# Mutating a nanobody against a DUF1493 family protein

Target, a DUF1493 family protein from Bacteroidota: MEKEFNELKLFLSEFWSYNITKIKEEYSLDDLGMYGDDKRDFLKAFFEKFDIDSEDMNYEKFCEPEIFNPLSFIFKKMKNEKIKIPINHLVSVIKKRKWFDPT

Starting nanobody, numbered sequentially along the chain: QVQLVESGGGLVQAGGSLRLSCAASGYTDDIVRYGWYRQAPGKERELVAGIKLASGRTYYADSVKGRFTISRDNAKNTVYLQMNSLKPEDTAVYYCAATLIGQEDVLYWGQGTQVTVSS

In silico complex, binder last:
């Protein structure tokens, strides 16, 4: 658990400039400020970095389209309709080396 | 806590340019997004431009696309709005805003800087 979580935190700080001391396992990618194309780009890099079989990934379930105004009702509605991906779920995916949807 | 201070506003003739700056202080390592908003007299505050710090991706209101550019320096504590081809309709108070990690619904605001574009 802690090994894979630490590896994921390091990857987050290397891939984008996150402060790793502020990352909590219960945070979702949305809590990290990943929206739209950022979420998709991160997930693709994540699968490559950790050698994850991503055959079962359906990005439409998780990734909203890029949208101009994050305070708009439409953006908030679209975001609420997408399944959240917690950091601790990504840790489980690293251990399994295969994508599966979070519950 | 994050504090934001805007600067660079002023009076400029139509067709001119201004560059706004927003200096952030406090827990700046927690910032995940910046936005520039503006509010004209009698109107609601509107988002003009935004930048996501993780990816560096930017976005713009249609009314300013091609004329305004949001950017930040490598130190990550200052964000800019370069405003070119200014029009009288751009006259407003311009506000810097930021969102912190884990607090996506909360905006921290600066005090604003006045931009006045004369015809």
């Amino acid at each position: 658990m802690e090994k894979e979580f630490n590896e994921l935190k390091l990857f987050l700080s290397e891939f984008w400039s996150y402060n790793i001391t502020k990352i909590k396992e219960e945070y979702s990618l949305d809590d990290l400020g990943m929206y739209g194309d950022d979420k998709r780009d991160f997930l693709k890099a994540f699968f490559e970095k950790f050698d994850i079989d991503s055959e079962d990934m359906n990005y439409e379930k998780f990734c909203e389209p890029e949208i101009f105004n994050p305070l708009s009702f439409i953006f908030k509605k679209m975001k609420n309709e997408k399944i959240k991906i917690p950091i601790n779920h990504l840790v489980s995916v690293i251990k399994k080396r295969k994508w599966f949807d979070p519950t | 806590q994050v504090q934001l201070v805007e600067s660079g506003g002023g009076l400029v003739q139509a067709g001119g340019s201004l560059r706004l700056s927003c200096a952030a202080s406090g827990y700046t390592d927690d910032i995940v997004r910046y936005g520039w908003y503006r509010q004209a007299p009698g109107k609601e505050r509107e988002l003009v431009a935004g930048i996501k710090l993780a990816s560096g991706r930017t976005y713009y209101a249609d009314s300013v696309k091609g004329r305004f550019t949001i950017s930040r320096d490598n130190a990550k504590n200052t964000v800019y709005l370069q405003m070119n081809s200014l029009k009288p309709e751009d006259t407003a108070v311009y506000y810097c805003a930021a969102t912190l990690i884990g607090q996506e619904d909360v905006l921290y605001w600066g005090q604003g800087t006045q931009v006045t574009v004369s015809s």

All structures and outcomes here are computed predictions, with no laboratory measurement behind them.

## Mutant 1: Ala54 to His

For this binder, Ala54 to His is predicted to help binding greatly. In CDR2, Ala54 rests against target Trp16 and Tyr18 and hydrogen-bonds to Trp16 through its own backbone. Histidine keeps both neighbors and bonds to the Trp16 backbone, so a polar ring probably suits this aromatic patch better than a methyl group. Binder Glu104 also gains a salt bridge to target Lys84. This becomes the running best.

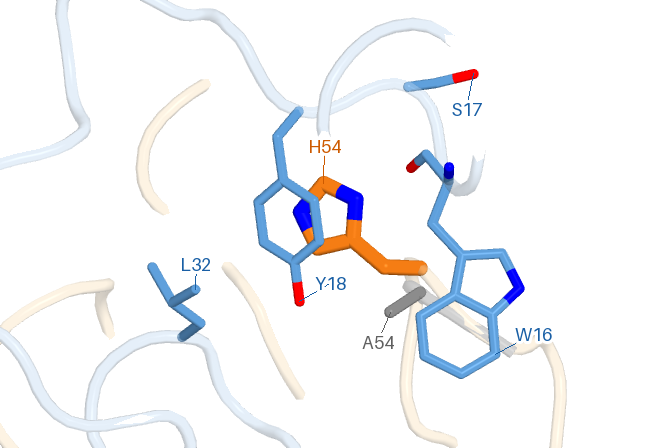
Ala54 to His beside target Trp16 and Tyr18, with the old side chain gray, the new one orange and target residues blue. Dashes in these pictures mark polar contacts in a single prediction; the text goes by what most predictions agree on, which may be fewer bonds.

## Mutant 2: Val32 to Phe, Arg33 to Gln, Ser55 to Trp

These mutations are expected to weaken binding severely. In CDR1, Phe32 trades target Leu32 for Tyr35, while Gln33 leaves Tyr35 and bonds to the target Phe68 backbone. In CDR2, Trp55 reaches more of the target but gives up serine's hydrogen bond to target Asp38. The binder shifts, perhaps to accommodate the added bulk. The running best stands.

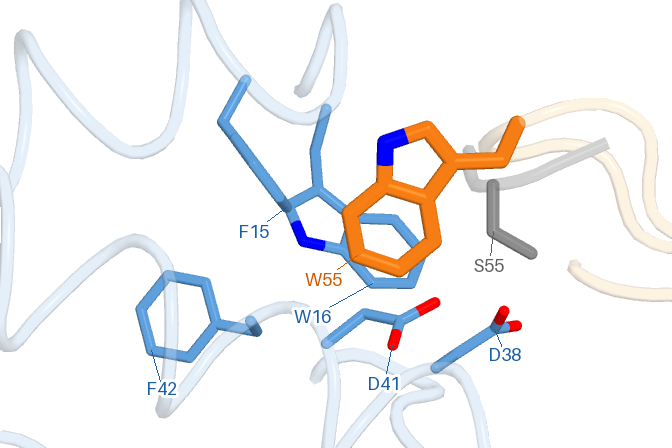
Ser55 to Trp among target Phe15, Trp16, Asp38, Asp41 and Phe42.

## Mutant 3: Arg33 to Phe, Glu104 to Pro

Judged against the running best, this pair confers much improved predicted binding. Phe33 keeps arginine's contact with target Phe68 but leaves Tyr35. In CDR3, Glu104 forms salt bridges with target Lys79 and Lys84, yet lies close to the acidic target Asp30 and Asp31. Proline gives up the bridges and sits against target Asp31 and Tyr35. Relief of charge repulsion may contribute, though the mutations are not tested separately. Both are carried forward.

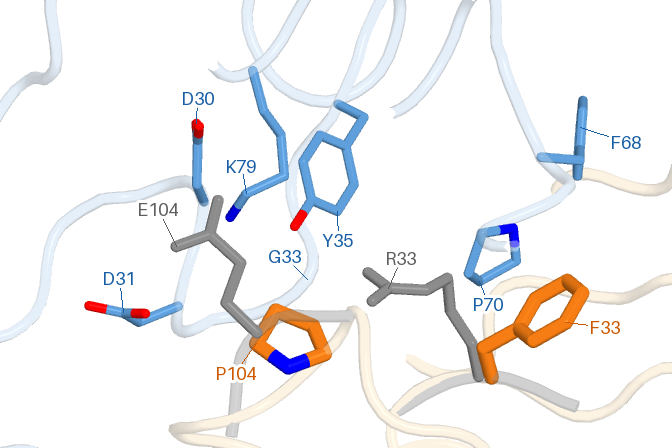
Glu104 to Pro and Arg33 to Phe, with target Asp30, Asp31, Tyr35, Phe68 and Lys79.

## Mutant 4: Ser55 to Tyr

For the binder carrying Ser55 to Tyr, the modelled association is strongly disfavored relative to the running best. Serine touches target Trp16 and hydrogen-bonds to Asp38. Tyrosine loses both interactions, instead lying against target Phe15, Asp38 and Asp41 and bonding to the Phe42 backbone. The site seems to prefer a small hydroxyl side chain to a longer reach. Ser55 stays.

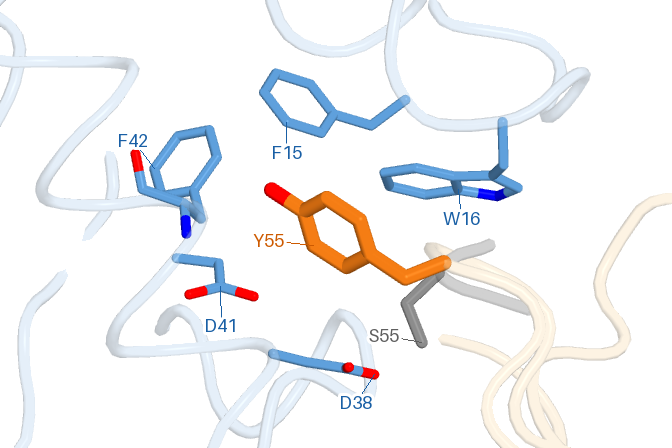
Ser55 to Tyr, with target Phe15, Trp16, Asp38, Asp41 and Phe42.

## Mutant 5: Val32 to Met, Phe33 to Trp

Introduced into this binder, these mutations are a predicted setback for binding. Met32 extends valine's contact with target Gly33 to Asp31 and Leu32, while Trp33 moves from target Phe68 to Pro70. Binder Lys52 loses its bond to the target Ile67 backbone, hinting that a bulkier CDR1 disturbs its neighbors. Neither mutation is kept.

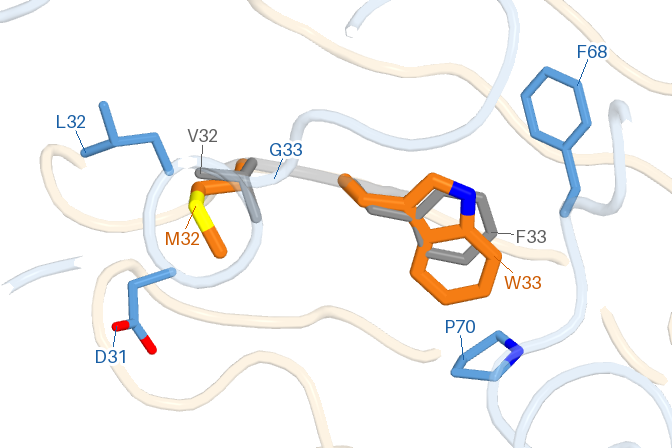
Val32 to Met and Phe33 to Trp, with target Asp31, Leu32, Gly33, Phe68 and Pro70.

## Mutant 6: Asp30 to Pro, Tyr59 to Asp, Pro104 to Val

This variant is predicted to show weaker binding than the running best. Pro30 in CDR1 still touches target Lys22 but cannot form aspartate's salt bridge. Asp59 in CDR2 replaces a ring with a charge beside target Phe68, and Val104 keeps proline's partners. The lost bridge and the charge against a hydrophobic ring are both plausible costs. The running best is unchanged.

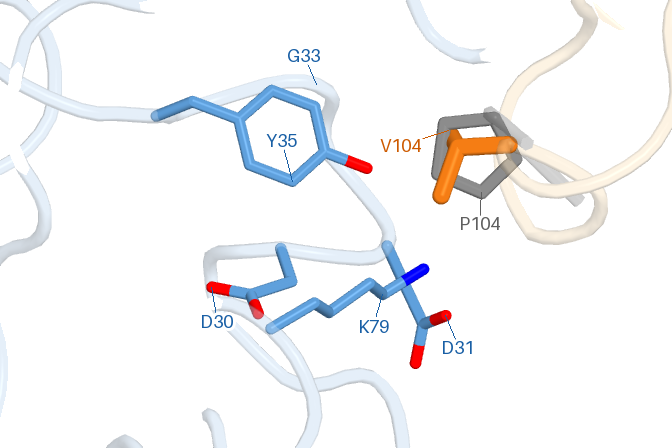
Pro104 to Val near target Asp30, Asp31 and Tyr35.

## Mutant 7: Phe33 to Gln

For this binder, Phe33 to Gln is predicted to hinder binding. Phenylalanine lies against target Phe68, whereas glutamine only grazes Pro70. Binder Lys52 also loses its links to target Glu66 and Ile67. This nonpolar surface appears to suit a phenyl ring better than a flexible amide, and Phe33 remains.

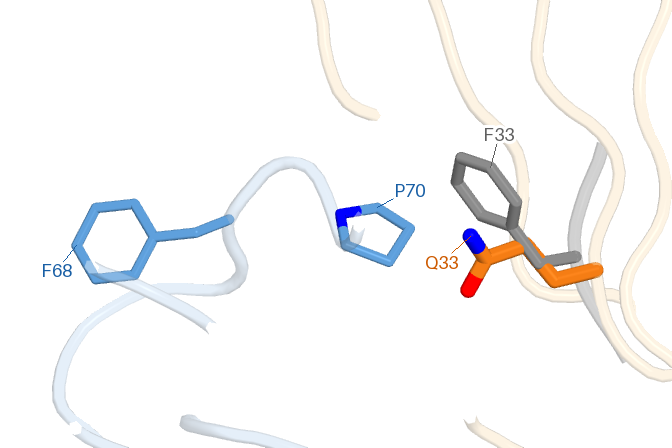
Phe33 to Gln beside target Phe68 and Pro70.

## Mutant 8: Val32 to Ser, Phe33 to Leu, His54 to Trp

The combination is expected to weaken binding sharply. Ser32 only brushes target Leu32 and Gly33, and Leu33 leaves target Phe68 for Pro70 and Leu71. Trp54 keeps histidine's aromatic neighbors, but its hydrogen bond goes to the backbone of target Leu32 instead of Trp16. The binder also moves, making the loss hard to assign. All three are dropped.

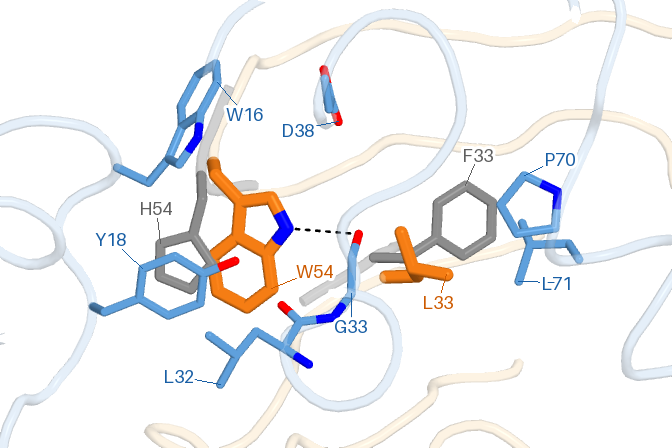
His54 to Trp and Phe33 to Leu, with target Trp16, Tyr18, Leu32, Pro70 and Leu71.

## Mutant 9: Gly102 to Ala, Leu107 to Tyr

Judged against the running best, these CDR3 mutations confer greatly diminished predicted binding. Ala102 preserves glycine's backbone bond with target Asp31 and adds contact with Tyr27. Tyr107 keeps target Leu71 but swaps Pro70 for Ile74, and framework Tyr37 loses its bond to target Asn69. Either enlargement could hamper the fit, and neither is kept.

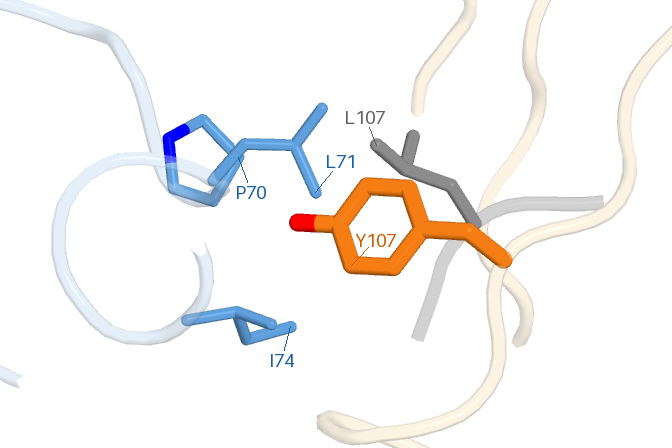
Leu107 to Tyr against target Pro70, Leu71 and Ile74.

## Mutant 10: Val32 to Ile, Lys52 to Ser, His54 to Ala

For the binder carrying these mutations, the computed association is disfavored relative to the running best. Lys52 in CDR2 forms salt bridges with target Asp38 and Glu66 and bonds to the Tyr35 and Ile67 backbones. Serine hardly reaches the target, Ile32 makes only glancing contact, and Ala54 lacks histidine's bond to target Trp16. The binder shifts, and the lost polar contacts probably matter. The running best holds.

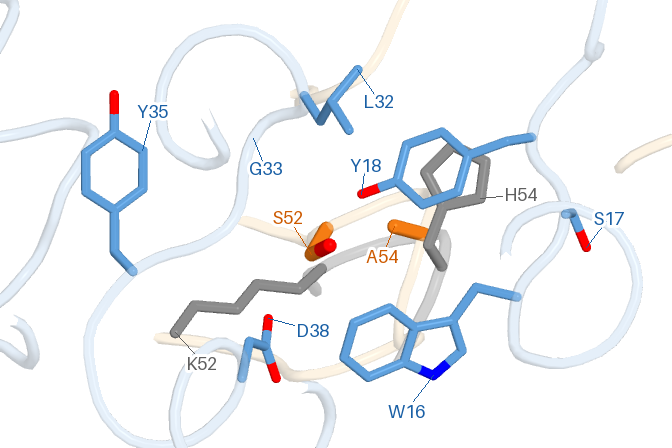
Lys52 to Ser and His54 to Ala, with target Trp16, Tyr18, Gly33, Tyr35 and Asp38.

## Mutant 11: Val32 to Thr, Lys52 to Asn, Val106 to Thr

Introduced into this binder, the three mutations are a predicted improvement for binding. Asn52 replaces lysine's network with hydrogen bonds to target Asp38 and the Gly33 backbone. Thr32 lightly touches target Leu32 and Gly33, and Thr106 in CDR3 skims target Ile74, where valine has no steady contact.

The binder shifts, taking its Phe33 from target Phe68 to Gly33, Tyr35 and Pro70. Mutant 10 shows a similar move, so asparagine's bonds or the retained His54 may make the difference, though no mutation is isolated. All three enter the running best.

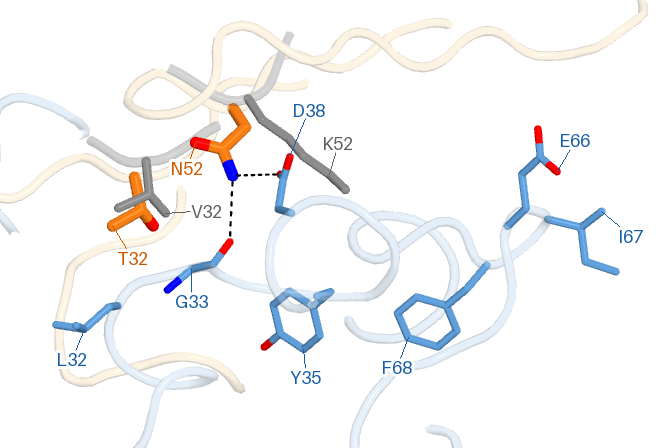
Lys52 to Asn and Val32 to Thr, with target Leu32, Gly33, Tyr35, Asp38 and Glu66.

## Mutant 12: Ser55 to Ile, Gln103 to Phe, Leu107 to Trp

This variant is expected to show far weaker binding than the running best. Ile55 touches target Trp16 and Asp38 but cannot make serine's hydrogen bond. In CDR3, Phe103 loses glutamine's faint contact with target Asp31, while Trp107 keeps leucine's partners, now target Ile74 and Phe75. The result fits a preference for serine at 55 without isolating it. None is retained.

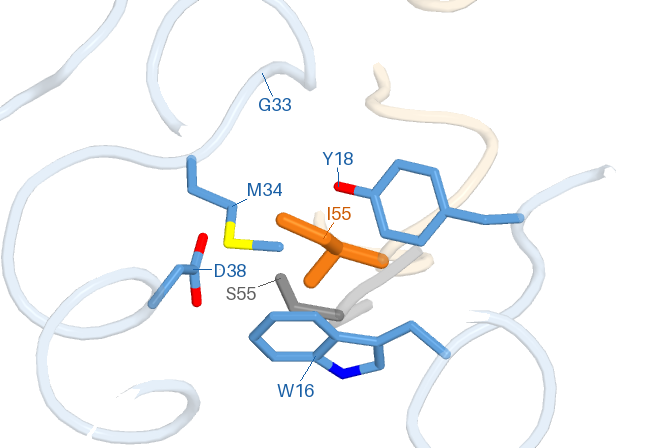
Ser55 to Ile near target Trp16 and Asp38.

## Mutant 13: His54 to Pro

For this binder, His54 to Pro is predicted to hinder binding. Proline still meets target Trp16 and Tyr18 but has no donor for the Trp16 backbone, and binder Asn52 loses its bond to target Asp38. Nonpolar contact alone appears to be insufficient here, so His54 stays.

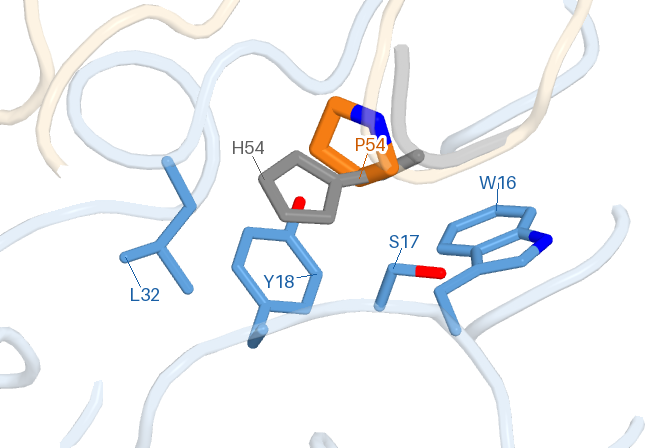
His54 to Pro beside target Trp16, Ser17 and Tyr18.

## Mutant 14: Tyr59 to Gly

Tyr59 to Gly is expected to weaken binding. The tyrosine ring covers target Asn69 and Pro70, while glycine scarcely touches Phe68. Binder Phe33 also loses target Gly33 and Tyr35, suggesting that the ring helps seat the wider interface. Tyr59 is kept.

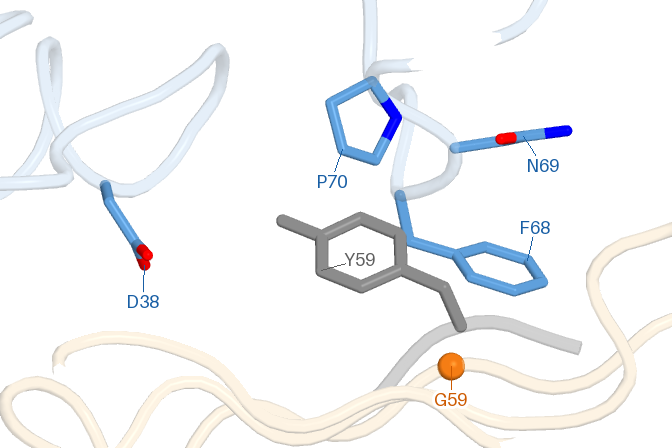
Tyr59 to Gly, with target Phe68, Asn69 and Pro70.

## Mutant 15: Gly50 to Phe

Judged against the running best, Gly50 to Phe confers essentially no change in predicted binding. This CDR2 glycine only grazes target Leu71, whereas phenylalanine covers Asn69, Pro70 and Leu71. Binder Tyr59, however, loses target Asn69 and Pro70, so one ring seems simply to take over from another. Gly50 stays.

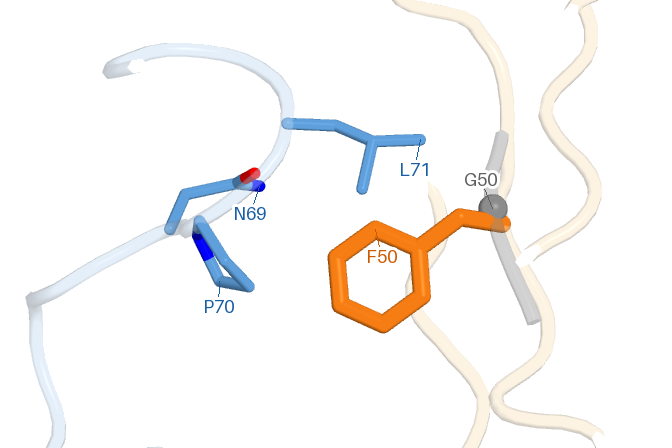
Gly50 to Phe against target Asn69, Pro70 and Leu71.

## Mutant 16: Thr32 to Tyr, Pro104 to Tyr, Leu107 to Tyr

For the binder carrying these tyrosines, the modelled association is heavily disfavored relative to the running best. Tyr32 settles against target Gly33, but Tyr104 turns proline's firm contact with target Asp30 and Asp31 into scattered light touches. Tyr107 trades target Phe75 for Leu71. Together the rings may be too bulky, and none is kept.

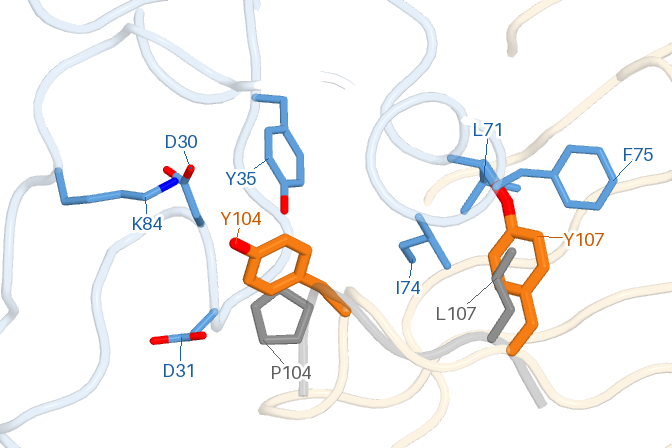
Pro104 to Tyr and Leu107 to Tyr, with target Asp30, Asp31, Leu71, Ile74 and Phe75.

## The final design

Mutant 11 is the best overall, with a confidently modelled interface and much stronger predicted binding than the start. It carries Val32 to Thr, Arg33 to Phe, Lys52 to Asn, Ala54 to His, Glu104 to Pro and Val106 to Thr.

Final sequence: QVQLVESGGGLVQAGGSLRLSCAASGYTDDITFYGWYRQAPGKERELVAGINLHSGRTYYADSVKGRFTISRDNAKNTVYLQMNSLKPEDTAVYYCAATLIGQPDTLYWGQGTQVTVSS

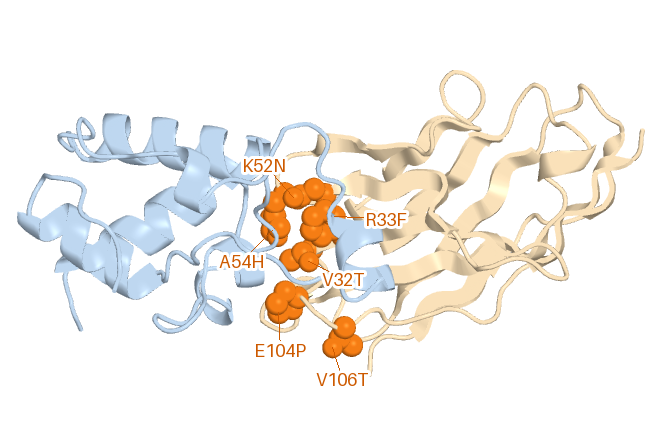
The final complex, with the target pale blue, the binder pale orange and the changed side chains as orange spheres.

## What this target wants

In CDR2, the predictions favor a polar ring, His54, against target Trp16 and Tyr18, and a small hydrogen-bonding Ser55 at target Asp38. Binder Asn52 also bonds to that aspartate, and Arg57 forms salt bridges with target Asp38 and Asp41.

The target's stretch from Asn69 to Phe75 is best met by aromatic and nonpolar side chains. Single mutations support binder Phe33 and Tyr59, while Leu107 and framework Tyr37, Leu47 and Trp109 complete the modelled cover.

Near target Asp30 and Asp31, the favored design has a compact, uncharged Pro104 and a backbone bond from Gly102. Binder Asp30 and Ile101 meet target Lys22 through charge and packing, respectively.

The predictions disfavor tyrosine at binder position 55, proline at 54, glutamine at 33 and glycine at 59. Every mutant with a larger side chain at 32, 55 or 107 also fares worse, although for 32 and 107 that evidence comes only from combined mutations.